Editing a minibinder against Desulfovibrio adenylyl-sulfate kinase

Target sequence: MMPVIWLLGLSGSGKTTLGSLLRLYLETRGHEVEFIDGDCFRRRFGFSGFRPEDRLRNIDAMREHVLQRHAQGKICIVAAITPYECMRQKNRDEIPLYREVWVRCSLNTLVERDTKGFYARAARGEMDLLTGVSDAFDEPLRADRVVDTDRFSLAESYVALRDLAEEALAESRNWRRISEDLPLESVSGGPARCNAPFSLNRNDV

Starting binder: MDFTPEQQARLERAFEEFLSAYERAKGRPATEAERELIYLFAAGLIKNGGDFNGKSREELKEAVARNI

None of these binders was made or assayed; their structures and binding effects are all predictions.

1. Binder Leu40, on helix 2, rests against the target's Leu24, Tyr25 and Tyr158. What follows from Leu40 to Phe?

Result: The design is predicted to bind much more weakly, so the starting binder remains the incumbent, the best so far. Phe40 meets the same residues, but the binder shifts and loses contacts elsewhere, suggesting that the ring is too bulky.

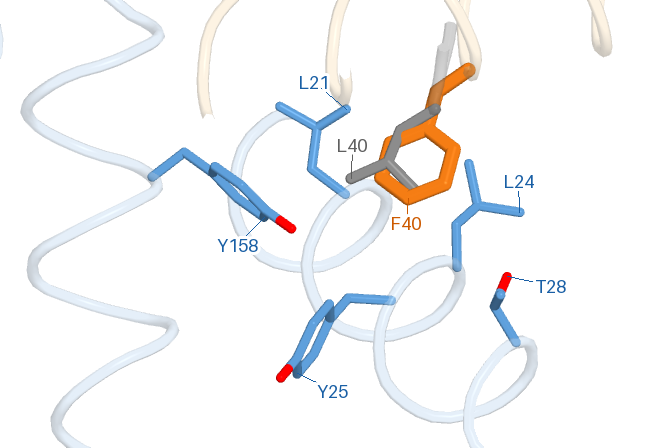
Leu40 to Phe near target Leu24, Tyr25 and Tyr158, with the old side chain gray, the new one orange and target residues blue. Each close-up shows one of several predicted models, with close polar atoms joined by dashes; the text goes by what most predictions agree on, which may be fewer bonds.

2. Binder Lys47 forms a salt bridge with target Glu27, close to the like-charged Arg23. Binder Asn67 grazes target Leu154, and binder Ile68 makes backbone hydrogen bonds to target Ser153 and Ala155. How do Lys47 to Arg, Asn67 to His and Ile68 to Val fare?

Result: Predicted binding is essentially unchanged, and the incumbent stays. The binder shifts, and Val68 bonds to the backbone of target Leu154 and Ala155. Arg47 keeps both attraction and repulsion, so the edits probably trade like for like.

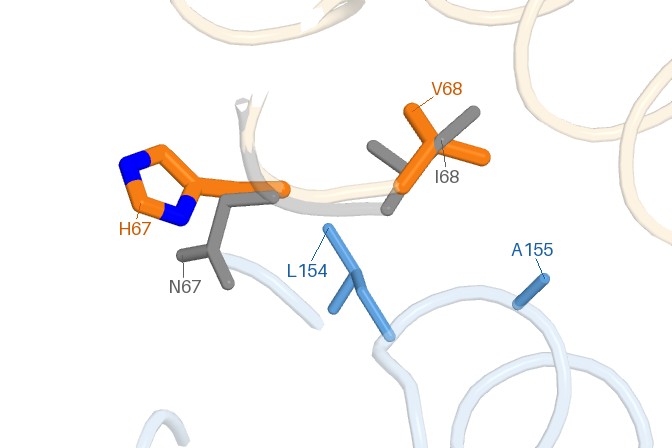
Ile68 to Val and Asn67 to His beside target Leu154 and Ala155.

3. Binder Glu36 lies against target Tyr158, hydrogen-bonds to it and forms a salt bridge with target Arg162. What does Glu36 to Asp do?

Result: The modelled interface improves, making this the incumbent. The shorter acid keeps the salt bridge but leaves Tyr158, while binder Ala33 settles against target Ala155 and Glu156, which may outweigh the lost contacts.

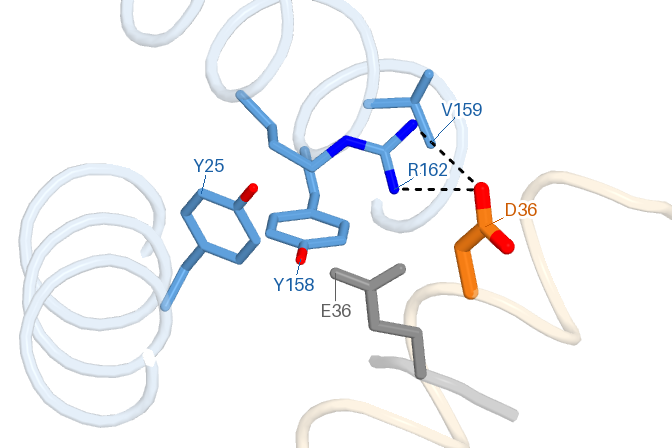
Glu36 to Asp with target Tyr158 and Arg162.

4. Binder Ala33 contacts target Ala155 and Glu156; binder Leu37 meets target Leu21, Leu154, Ala155 and Tyr158; binder Phe52 touches target Leu24. What comes of Ala33 to Lys, Leu37 to Trp and Phe52 to Trp?

Result: This design is predicted to bind far more weakly than the incumbent. It cannot be placed reliably on the target. Crowding by larger side chains is plausible, but no single edit can be blamed.

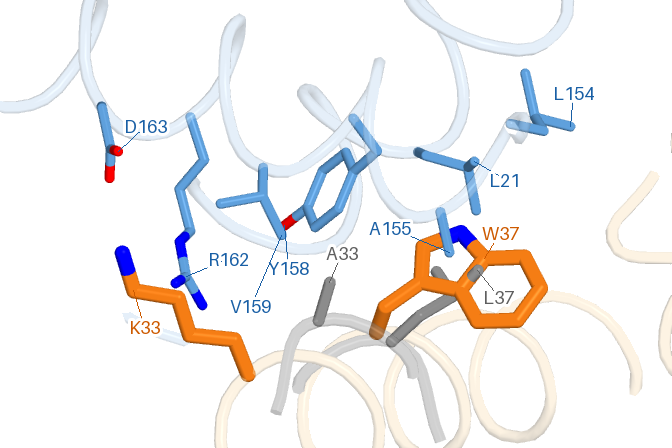
Leu37 to Trp and Ala33 to Lys near target Leu21, Ala155 and Tyr158.

5. In the incumbent, Met1 shares a backbone hydrogen bond with target Arg29, Phe3 brushes target Thr28, and Phe41 leans on target Leu21. What happens with Met1 to Asp, Phe3 to His and Phe41 to Trp?

Result: The modelled interface deteriorates, and the edits are dropped. Asp1 and Trp41 only skim their partners, and His3 has no lasting contact. Losing the hydrogen bond and loosening the nonpolar packing may both contribute.

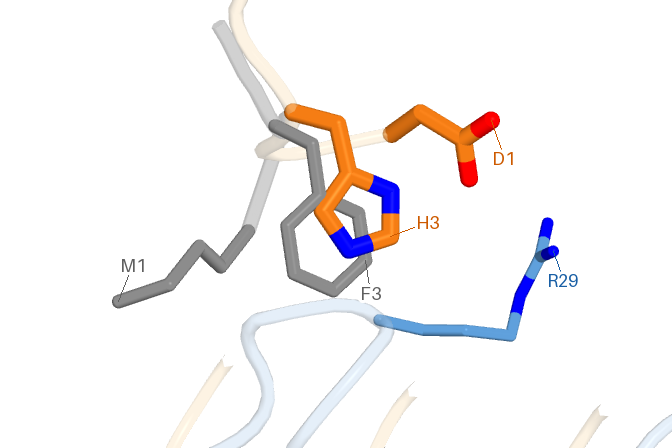
Met1 to Asp and Phe3 to His near target Arg29, with the old binder overlaid on the new pose.

6. Binder Asp2 has no stable target partner, Asp36 pairs with target Arg162, and Leu37 meets target Leu21, Leu154, Ala155 and Tyr158. How do Asp2 to Lys, Asp36 to Glu and Leu37 to Val fare?

Result: The design is predicted to bind more tightly, and all three edits enter the incumbent. Glu36 regains target Tyr158, while Val37 gives up target Leu154. The binder shifts, bringing its Phe41 onto Leu154 and restoring its Lys47 salt bridge. The smaller valine may let the helix seat better, though this design does not separate the edits.

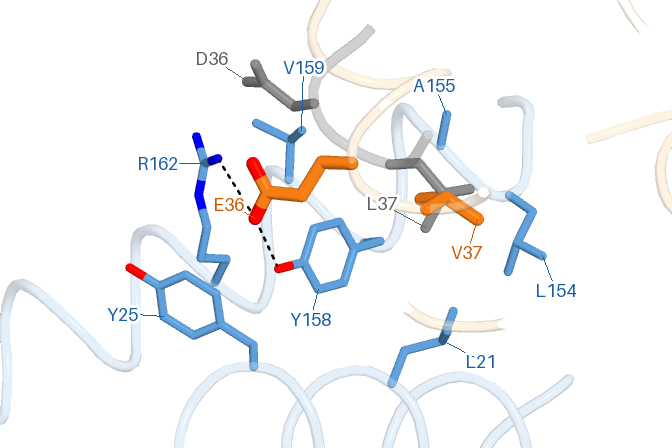
Leu37 to Val and Asp36 to Glu with target Leu21, Tyr158 and Arg162.

7. Binder Leu40 now sits among target Leu21, Leu24, Tyr25 and Tyr158. What is the effect of Leu40 to Ile?

Result: The modelled interface deteriorates sharply, so leucine stays. Ile40 has the same partners, and the contacts do not explain the loss. Branching next to the backbone may fit poorly here.

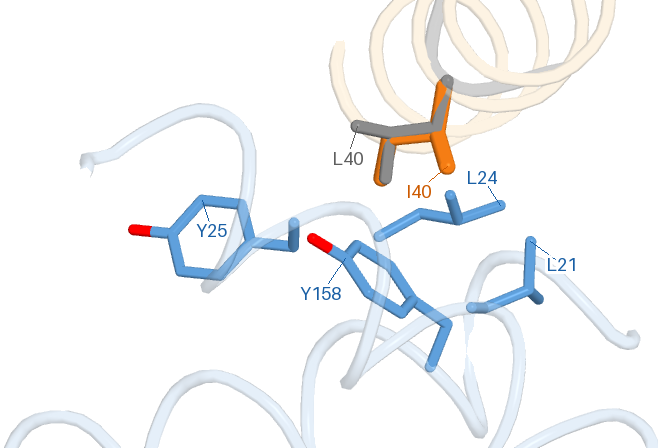
Leu40 to Ile among target Leu21, Leu24, Tyr25 and Tyr158, with the old binder overlaid on the new pose.

8. Binder Gln8, on helix 1, makes no lasting contact with the target. What does Gln8 to Arg do?

Result: The design is predicted to bind about as tightly as the incumbent, which stands. Arg8 also finds no partner, probably because it lies away from the interface.

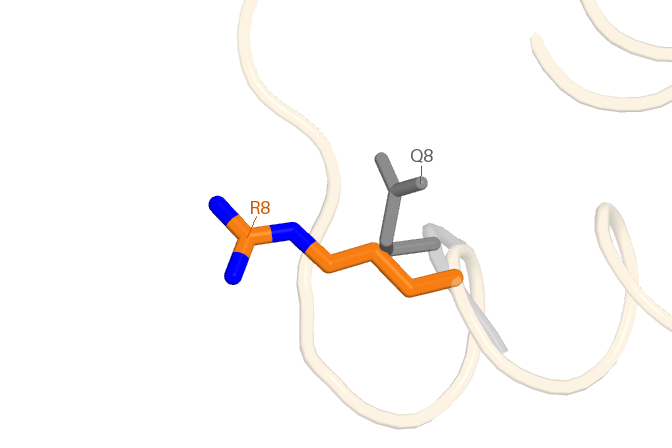
Gln8 to Arg, with no target residue near enough to draw.

9. Binder Glu34 grazes target Ala155, binder Lys47 pairs with target Glu27 near Arg23, and binder Phe52 covers target Ser20 and Leu24. What follows from Glu34 to His, Lys47 to Asn and Phe52 to Tyr?

Result: Weaker binding is predicted, and the incumbent holds. In a shifted pose, His34 rests on Ala155 and Tyr52 hydrogen-bonds to Ser20 while keeping Leu24, but Asn47 loses touch with the target. The lost salt bridge or the shift may cost more than the new contacts return.

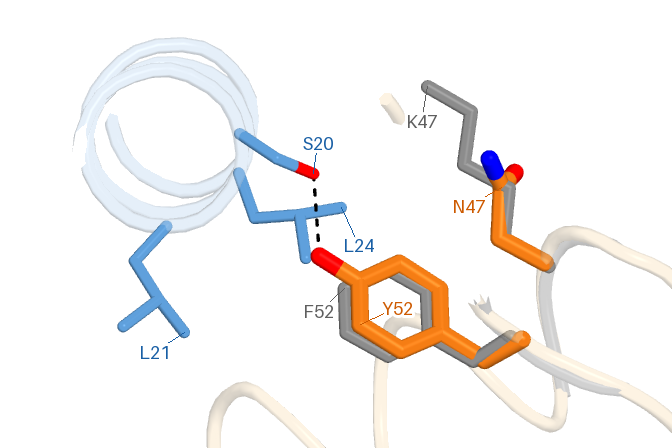
Phe52 to Tyr and Lys47 to Asn with target Ser20, Leu21 and Leu24, the old binder overlaid on the new pose.

10. Binder Val37 contacts target Leu21, Ala155 and Tyr158; binder Leu40 meets target Leu21, Leu24, Tyr25 and Tyr158; binder Phe52 covers target Ser20 and Leu24. How do Val37 to Ala, Leu40 to Gly and Phe52 to Pro fare?

Result: Predicted binding is much weaker, and the edits are discarded. No dependable bound arrangement emerges. Together the edits probably remove too much nonpolar surface, and glycine may also destabilize the helix.

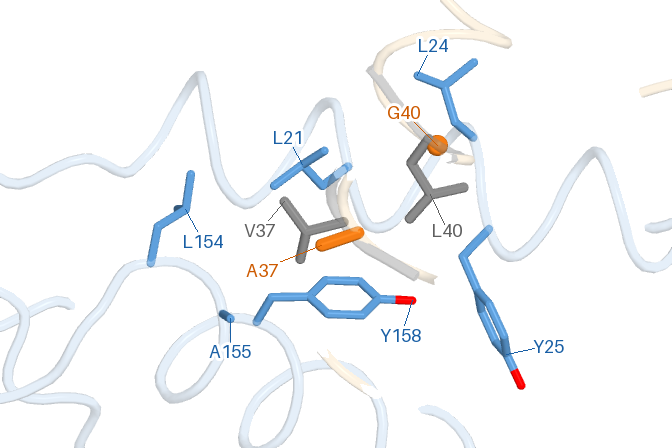
Val37 to Ala and Leu40 to Gly near target Leu21, Leu24 and Tyr158, overlaid on the earlier design's pose.

11. Binder Tyr22 and Ile46 lack stable target contacts, while Val37 touches target Leu21, Ala155 and Tyr158. What comes of Tyr22 to Phe, Val37 to Leu and Ile46 to Glu?

Result: The modelled interface deteriorates relative to the incumbent. Leu37 reaches target Leu154, and target Leu21 loses binder Leu40 while gaining binder Phe52. The longer side chain may disturb its neighbors, although the other edits could matter too.

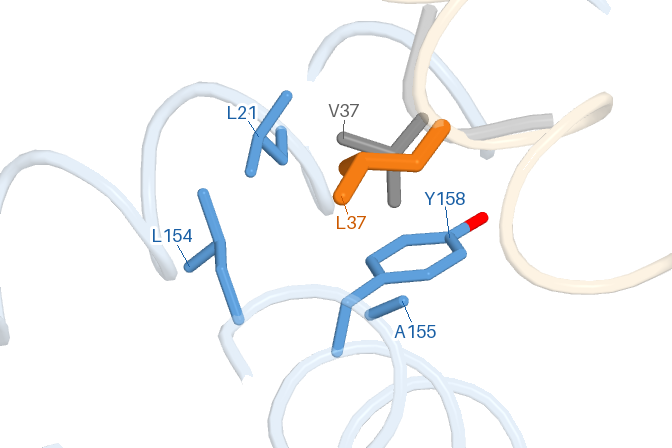
Val37 to Leu with target Leu21, Leu154, Ala155 and Tyr158.

12. With binder Val37 still against target Leu21, Ala155 and Tyr158, what does Val37 to Phe do?

Result: The design is predicted to bind far more weakly, and valine stays. The ring adds target Leu154, but binder Leu40 leaves target Leu21, and binder Met1 and Ile68 lose backbone hydrogen bonds. Bulk here seems to compromise the fit elsewhere.

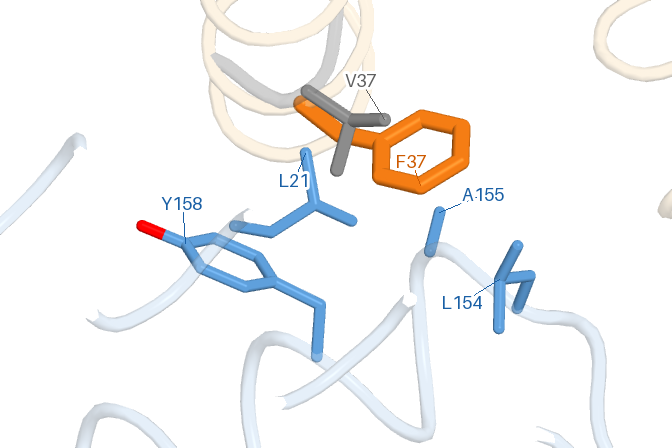
Val37 to Phe with target Leu21, Leu154, Ala155 and Tyr158.

13. Binder Ala33 skims target Ala155 and Val159; binder Leu40 meets target Leu21, Leu24, Tyr25 and Tyr158; binder Phe52 covers target Ser20 and Leu24. What happens with Ala33 to Phe, Leu40 to Phe and Phe52 to Gln?

Result: Much weaker binding is predicted than for the incumbent. The binder's placement is too uncertain to read contacts from. Phe40 is a likely contributor, given design 1, but the other edits are not isolated.

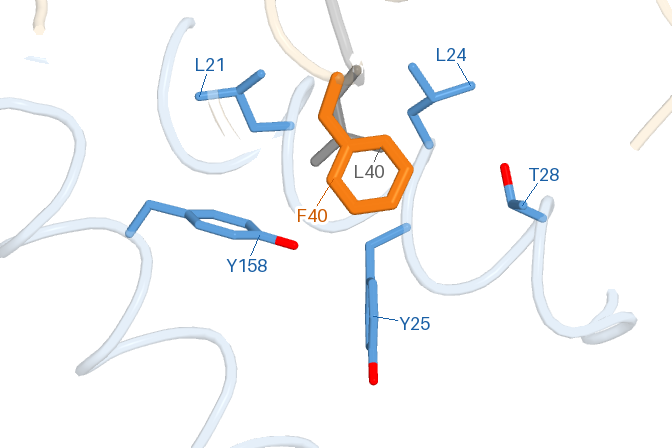
Leu40 to Phe near target Leu21, Leu24, Tyr25 and Tyr158.

14. Binder Val37 lies against target Leu21, Ala155 and Tyr158. How does Val37 to Leu fare alone?

Result: The modelled interface deteriorates greatly, leaving the incumbent in place. Leu37 keeps those partners and adds target Leu154, so the contacts do not account for the drop. The outcome suggests limited room here and supports a role for valine in design 6.

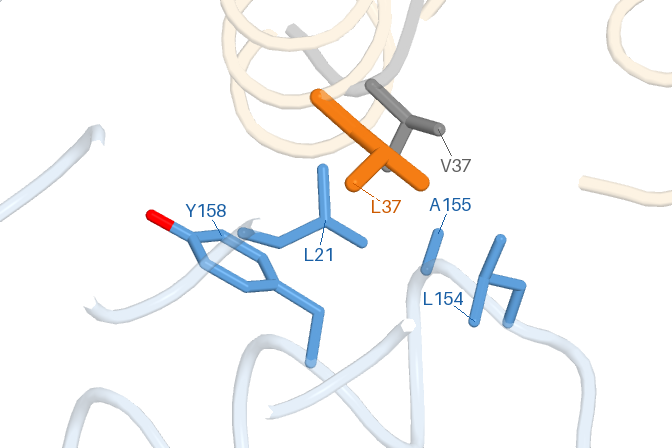
Val37 to Leu beside target Leu21, Leu154, Ala155 and Tyr158.

15. Binder Glu32, on helix 2, and the loop residues Gly49 and Asp51 have no persistent target contacts. What follows from Glu32 to Asp, Gly49 to Val and Asp51 to Val?

Result: The design is predicted to bind more tightly and becomes the incumbent. Val49 lies against target Arg23 and Leu24. Val51 meets target Thr16, Thr17 and Ser20, with a backbone hydrogen bond to Ser20. Asp32 stays unengaged, and binder Lys47 loses both its salt bridge and its repulsion. The broader loop contact probably explains the gain, though no edit is isolated.

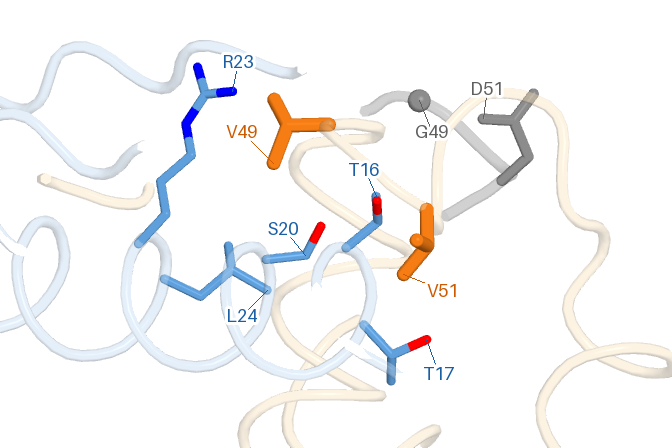
Asp51 to Val and Gly49 to Val with target Thr16, Thr17, Ser20, Arg23 and Leu24, the old binder overlaid on the new pose.

Design 15 is the best overall and is predicted to bind much more tightly than the start. It carries Asp2 to Lys, Glu32 to Asp, Leu37 to Val, Gly49 to Val and Asp51 to Val.

Final binder: MKFTPEQQARLERAFEEFLSAYERAKGRPATDAEREVIYLFAAGLIKNVGVFNGKSREELKEAVARNI

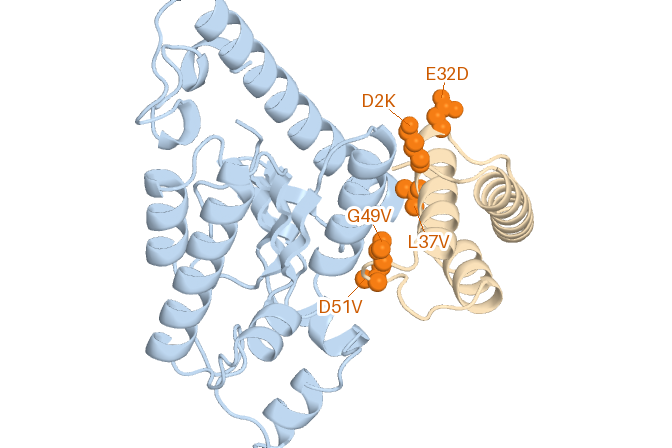
The final complex, with the target pale blue, the binder pale orange and side chains that differ from the start as orange spheres.

The predictions favor closely sized nonpolar side chains against the target's Leu21, Leu24, Tyr25, Leu154, Ala155 and Tyr158. On the binder, Val37 and Leu40 have the clearest support. Its Met1, Phe41 and Phe52 add nonpolar contact, though they were only edited in combination, as were the valines at 49 and 51 that extend the interface along the target helix.

At the edges, the favored designs keep an acid at binder position 36 facing target Arg162, along with backbone hydrogen bonds from both binder ends. The predictions disfavor Leu or Phe at binder position 37, Ile or Phe at 40, and stripping several central side chains at once. Here, touching more target residues does not ensure a better modelled fit.